# Mutating a minibinder against a terminase small subunit

The target was the terminase small subunit from Eubacteriales, possibly a single domain of it. All structures and binding outcomes described here were computed rather than measured.

Target sequence: MAEYEKMGLEELERLLTRKERLFVEEYEKDGNGTQAAIRAGYTAGKKNASAAVQACKLLRSPKVSAYRRARANELCRQLGISPETISLHVMEVYRRCMEAKPVMTYDRDQKEWVESGNYVFDSKGALKAMELLGKNLGMFTPGAAGGGAEAEDDPITRSLKKEQDSGLL

Starting binder, 70 residues: SEAGLEAIMRAMSPREQQILKAQLLTLDLLIDDWNEAAERSGAREELRRIARALQRSVHTSRRVLREVMS

The two are predicted to dock like this:
């Protein structure tokens, strides 16, 4: 992992096979690993089972992961944006579409409500999980303007419209 | 809502669409790292379900964006 992460895009292109590079290009289109593997020329197998297994292996492969990162980083560089900062805009859109909440249960011995270990989808919980993951991995830090995502109705449209009007998108 | 995402994306300039594409690719990689760390730490299955749902939504967004840009 660390060795490949130090390699530049050109070095990784030479390291990876043509099939591996095509797989990454196809995967970038829609995130469908099985179909990306088929389109890159890997054997489909019965009900695409072989392609699904191959896609899983490729996506976990350190050299393929490094190539994916190098391609994303290069695109960010060409566009003048930092790959370490995920747009709050994208995060807000995603969060509002998906909600889960921790299921609380009463602990009679402690006479307090505690987490049961189960979740109903909760936007606060999902955002907290992403922040903790990013912080642990050094990928991003929520901005100072990253107030609660519990904003008004239809915050997705409002947030995107605001940035669109400002020209930042 | 997939229809809502499509309308928003269609209103974007070509440069804004490219920036969104880069952000979605970066977010997908972040979620991959999160899933791997959660698996190693033995995170509760419900948290793993949330992460997978999040990633599927990112992939849907990438597919819709590609269709809009084509």

The starting design, the first baseline, met the target with its second and third helices. Helix 2 lay against target L75, L79, I86 and V90, and its D32 and D33 formed salt bridges with target R68 and R69. Helix 3 ran from target Y119 and F121 to the target segment Y27 to G31. Mutations always refer to the binder.

## 1. D33→M/R62→E

In helix 2, D33 paired with target R69, while R62 in helix 3 hydrogen-bonded to the backbone of target Y27 and E28. Carrying both mutations, the design was probably a weaker binder than the baseline. It could not be placed reliably. Glutamate near the acidic target E28 and D30 may have been unfavorable, although neither mutation was tested alone.

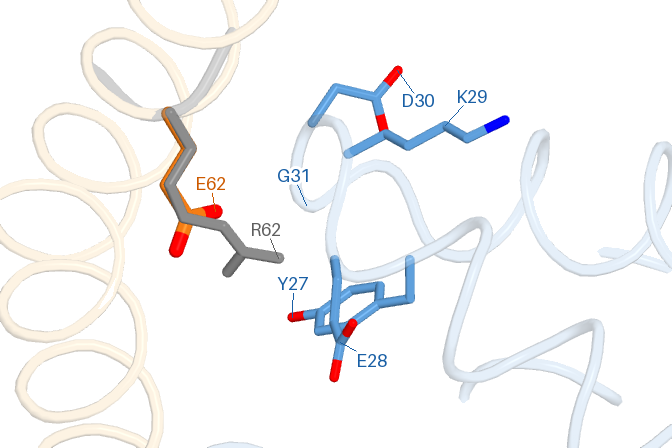
R62→E laid onto the earlier pose near target Y27 to G31, with the old side chain gray, the new one orange and target residues blue. These views use one predicted model apiece and draw its polar contacts as dashes; a bond that most other predictions lack is treated as absent in the text.

## 2. L25→Q/R44→T

L25 in helix 2 rested on target E28, and loop residue R44 had no lasting contact. The variant was predicted to engage the target less tightly than the baseline. No dependable pose emerged, so a need for leucine's nonpolar surface remained only a possibility.

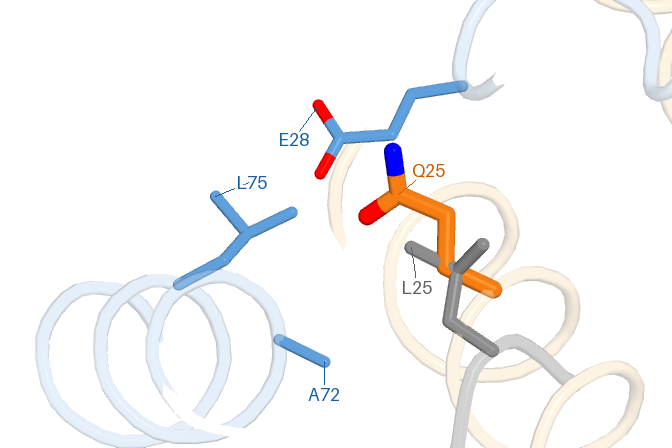
L25→Q beside target E28, A72 and L75.

## 3. I50→R

I50 in helix 3 lay against target F121. The mutation was likely highly beneficial for binding, and the variant became the baseline. R50 found no steady partner, but the binder shifted, bringing its L30 onto target S87 and its R62 onto target D30. The gain may have come from this repositioning.

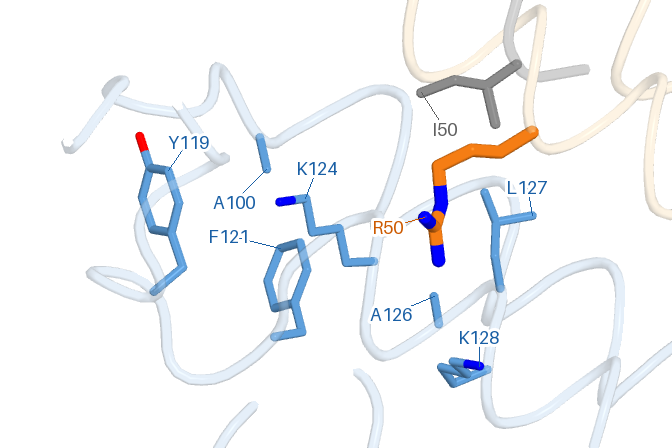
I50→R near target F121, K124 and L127.

## 4. L29→F

L29 in helix 2 sat against target R68 and R69. Modeling suggested that the mutation greatly loosened binding relative to the baseline. The pose became uncertain, perhaps because a rigid ring fitted poorly against the two arginines.

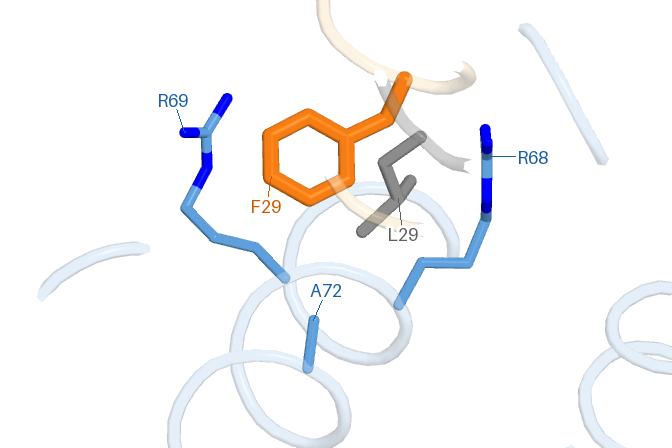
L29→F beside target R68, R69 and A72.

## 5. L20→V/R44→K/E46→D

L20 in helix 2 grazed target M139, while R44 in the loop and E46 in helix 3 had no stable partners. With these mutations in the sequence, predicted affinity was lower. The pose shifted: V20 and K44 held no contact, D46 brushed target Y119, and binder R62 left target D30. These small changes did not clearly explain the loss.

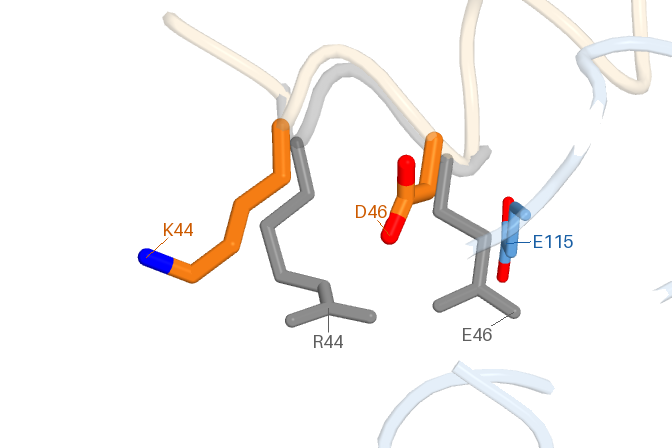
E46→D and R44→K with target E115, the old binder laid onto the new pose.

## 6. E46→I/S57→R/R66→H

Of these helix 3 residues, only R66 touched the target steadily, lying against the like-charged K29. Carrying all three mutations, the design was probably a much stronger binder, and it became the baseline.

R57 reached target F140, H66 stayed on target K29, and I46 remained free. In the shifted pose, binder L27 met target L133, and binder L30 traded target S87 for M91 and a hydrogen bond from its own backbone to Y94. New hydrophobic packing and reduced repulsion could both have contributed.

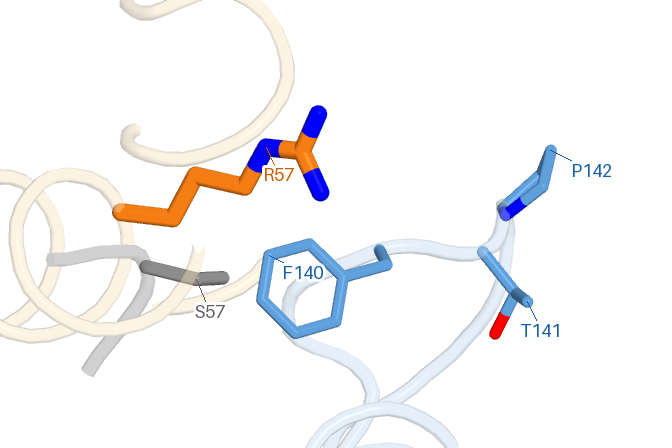
S57→R beside target F140, T141 and P142.

## 7. D32→P/R62→K/R63→M

D32 in helix 2 paired with target R68. In helix 3, R62 bonded to the backbone of target Y27 and E28, and R63 touched target D30. The variant was predicted to engage the target far less tightly than the baseline. The binder moved, P32 lost the salt bridge, and K62 lost the bond to target E28, while M63 stayed on target D30. Proline may also have distorted helix 2, but its share was not isolated.

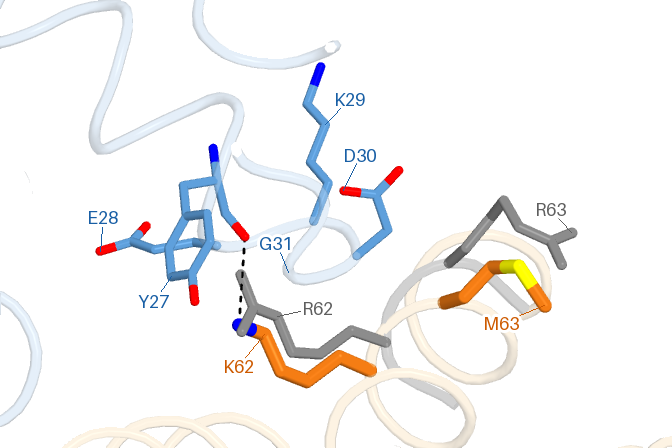
R62→K and R63→M along target Y27 to G31.

## 8. L20→F/D32→P/R57→M

L20 skimmed target L137, D32 paired with target R68, and R57 leaned on target F140. Together, the mutations were likely about neutral for binding, and the baseline stayed. In a different pose, F20 met target M130 and L133, and M57 met target A126 and M130. This packing may have offset the salt bridge that P32 again lost.

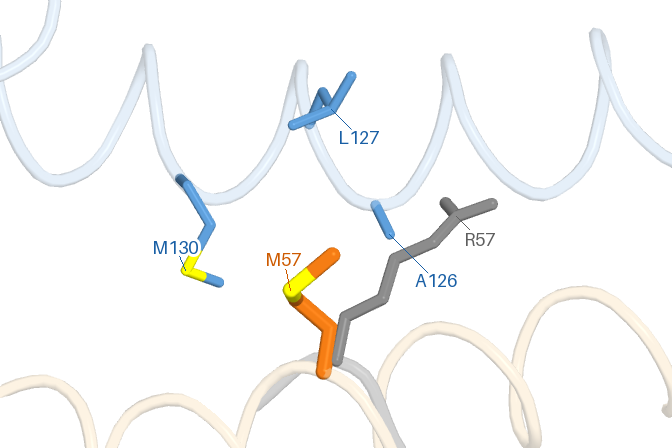
R57→M with target A126, L127 and M130, the old binder laid onto the new pose.

## 9. I8→R/R62→M

I8 in helix 1 grazed target A144, and R62 held the backbone of target Y27 and E28. The modeled complex suggested that the pair greatly tightened binding, and both were carried forward.

R8 lay on target G138, and M62 on target E28 and D30, without the old hydrogen bonds. Polar links appeared elsewhere: binder Q23 to target T85, binder R50 to target S159, and a salt bridge from binder R57 to target D154. These plausibly contributed, though neither mutation could be credited alone.

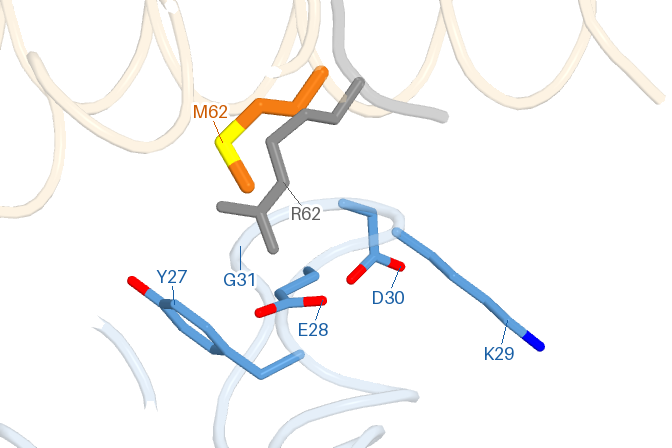
R62→M beside target Y27 to G31.

## 10. L30→I/A51→V/Q55→I

L30 in helix 2 nestled against target M91 and Y94. In helix 3, A51 and Q55 lightly touched target L127 and Y27, respectively. Once the mutations were in, computed affinity fell below the baseline's. I30 moved to target I86, S87 and V90, V51 met target M130, and I55 had no partner. The β-branched side chains may have forced the shift, which also separated binder Q23 from target T85.

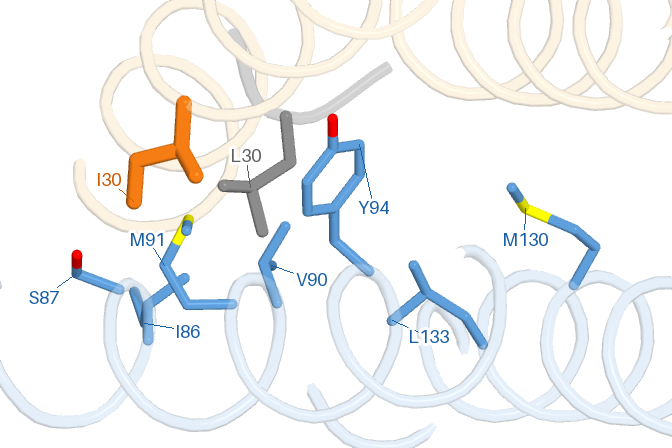
L30→I among target I86, S87, V90, M91 and Y94.

## 11. D28→E/D33→H/R57→K

D28 in helix 2 bound target Y27 and R68, D33 paired with target R69, and R57 contacted target M139, F140 and D154. Carrying these mutations, the design probably bound much like the baseline, which was retained. E28 kept the aspartate's partners, K57 kept only target F140, and H33 switched to target Y94 and M98, possibly compensating for the lost salt bridges.

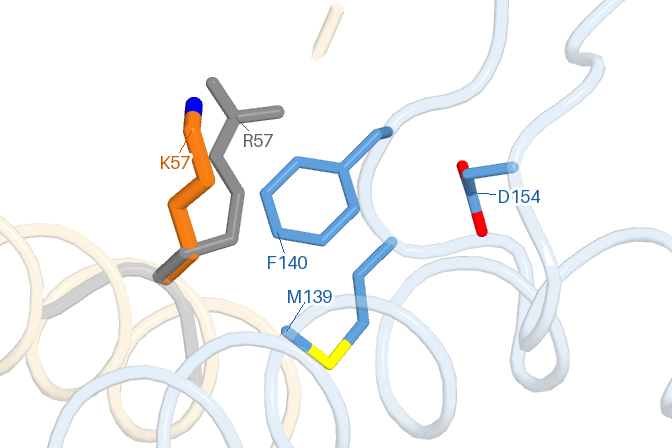
R57→K beside target M139, F140 and D154.

## 12. L24→F/R50→F/A51→L

L24 in helix 2 brushed target L137 and M139, and A51 brushed target L127. By now R50 lay on target L127 and bonded to target E131 and S159. The variant was expected to engage the target less tightly than the baseline. F50 settled on target C97 and F121 in a shifted pose, while F24 and L51 held no contact. Aromatic packing apparently did not replace the lost polar links.

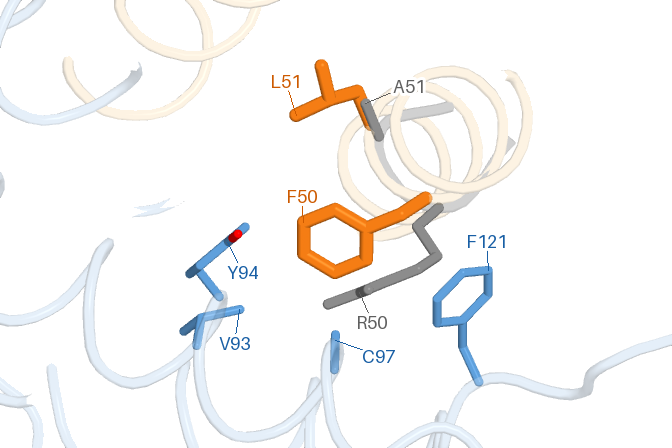
R50→F and A51→L with target Y94, C97 and F121, the old binder laid onto the new pose.

## 13. Q23→F/L30→M/H59→R

Q23 in helix 2 hydrogen-bonded to target T85, L30 sat on target M91 and Y94, and H59 in helix 3 bonded to target Y27 and G31. The set was likely very detrimental to binding. F23 lay on target L133 and L137 without the hydrogen bond, M30 added target M130, and R59 lost the bond to target G31. Links to target S159 and D154 also vanished, so polar losses may have outweighed the added packing.

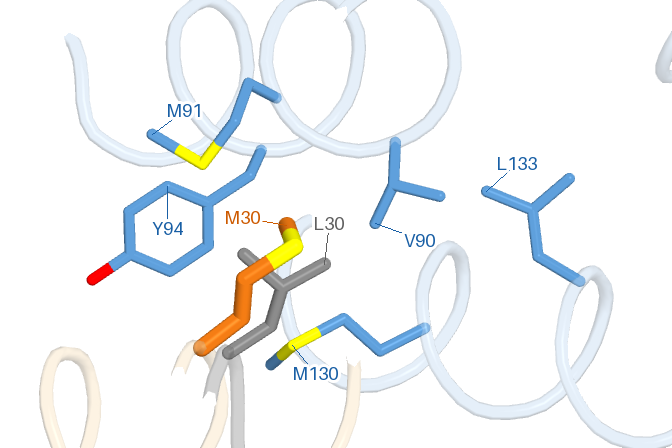
L30→M among target M91, Y94 and M130.

## 14. A22→V/L54→T/V58→F

A22 in helix 2 touched target L75. In helix 3, L54 covered target M130, E131 and F140, and V58 touched target M139. The modeled complex suggested looser binding than the baseline's. V22 kept its partner, but T54 and F58 each contacted only target F140. The smaller, polar threonine may have left leucine's site underfilled.

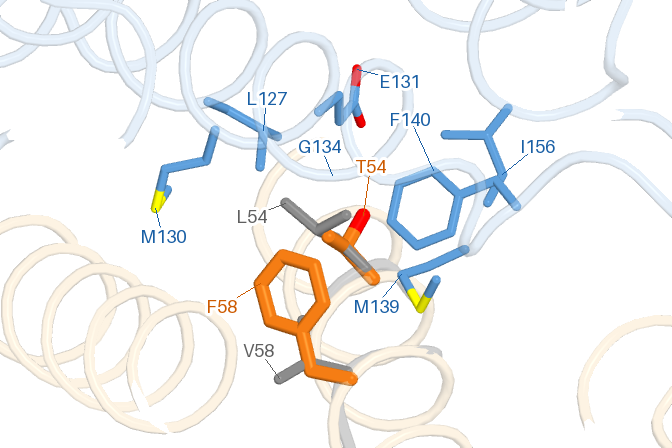
L54→T and V58→F near target M130, E131, M139 and F140.

## 15. W34→Y/H59→R

W34 in helix 2 sat among target F121, S123, A126, L127 and M130, and H59 bonded to target Y27 and G31. With both mutations in place, predicted affinity was lower. Y34 kept tryptophan's contacts, but the hydrogen bonds to target G31 and S159 disappeared, as in variant 13. That cast suspicion on R59 without clearing the smaller ring.

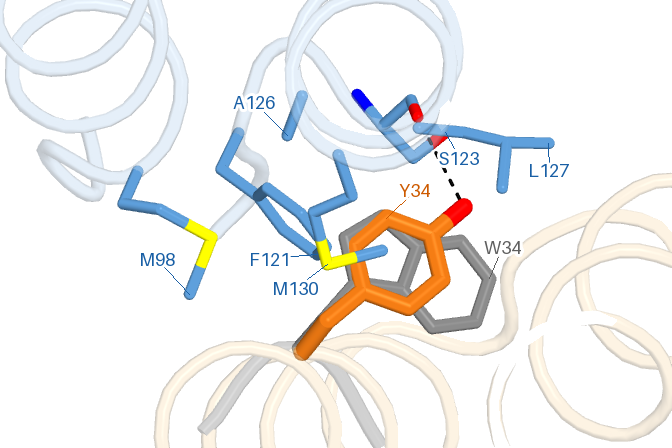
W34→Y among target F121, S123, A126, L127 and M130.

## 16. L29→E

L29 still rested on target R68 and R69. Carrying glutamate there, the design was probably a much weaker binder than the baseline. E29 gained a salt bridge and a hydrogen bond with target R69, while binder R50 lost target S159. Together with variant 4, this suggested that the site suited a medium-sized aliphatic residue, and that ion pairing did not repay the cost of shielding a charge from water.

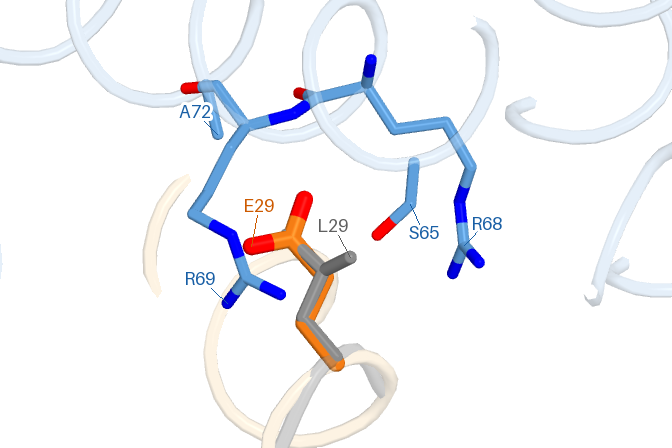
L29→E beside target S65, R68, R69 and A72.

## 17. M62→Q

M62 lay across target E28 and D30. The variant was predicted to engage the target about as tightly as the baseline, so methionine stayed. Q62 only skimmed target E28 to G31, implying that close packing here mattered little.

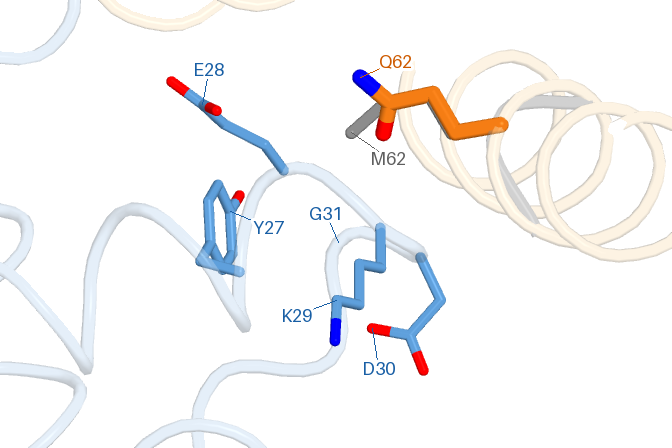
M62→Q near target Y27 to G31.

## 18. A37→Y/S41→L

Both helix 2 residues touched target F121. Once the mutations were in, expected affinity was essentially unchanged, and they were not kept. Y37 added target M98 and L41 added target Y119, contacts perhaps too peripheral to matter.

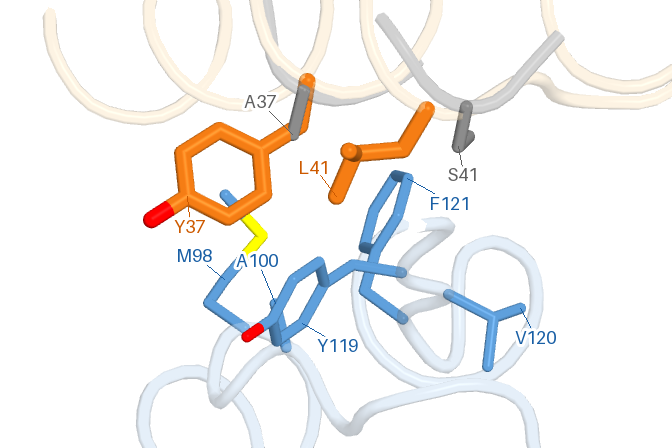
S41→L and A37→Y near target M98, Y119 and F121.

## The best design and the target's preferences

Variant 9 was the best overall, with predicted binding far better than the start's. It carried I8→R/E46→I/I50→R/S57→R/R62→M/R66→H.

Final sequence: SEAGLEARMRAMSPREQQILKAQLLTLDLLIDDWNEAAERSGAREILRRRARALQRRVHTSMRVLHEVMS

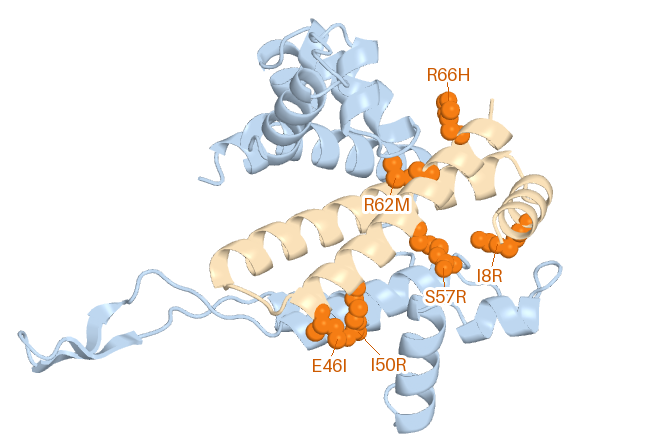
The final complex, with the target pale blue, the binder pale orange and side chains that differ from the start as orange spheres.

The predictions favored a hydrophobic binder face: L29 against target R68 and R69, L30 on target M91 and Y94, W34 between target F121 and M130, and L54 on target M130 and F140. Around it, they favored polar binder residues: Q23 for target T85, an acid at 28 for target R68, H59 for target Y27 and G31, and arginines at 50 and 57 for target E131 and D154. Most of these preferences rested on combined mutations, with only positions 29, 50 and 62 tested alone.

Binder position 62 accepted methionine or glutamine, and positions 37 and 41 took extra bulk without benefit. The predictions most clearly disfavored phenylalanine or glutamate at 29. More tentatively, they argued against β-branching at 30, a small polar residue at 54, arginine at 59, proline within helix 2, and trading the polar links at 23 or 50 for aromatic packing.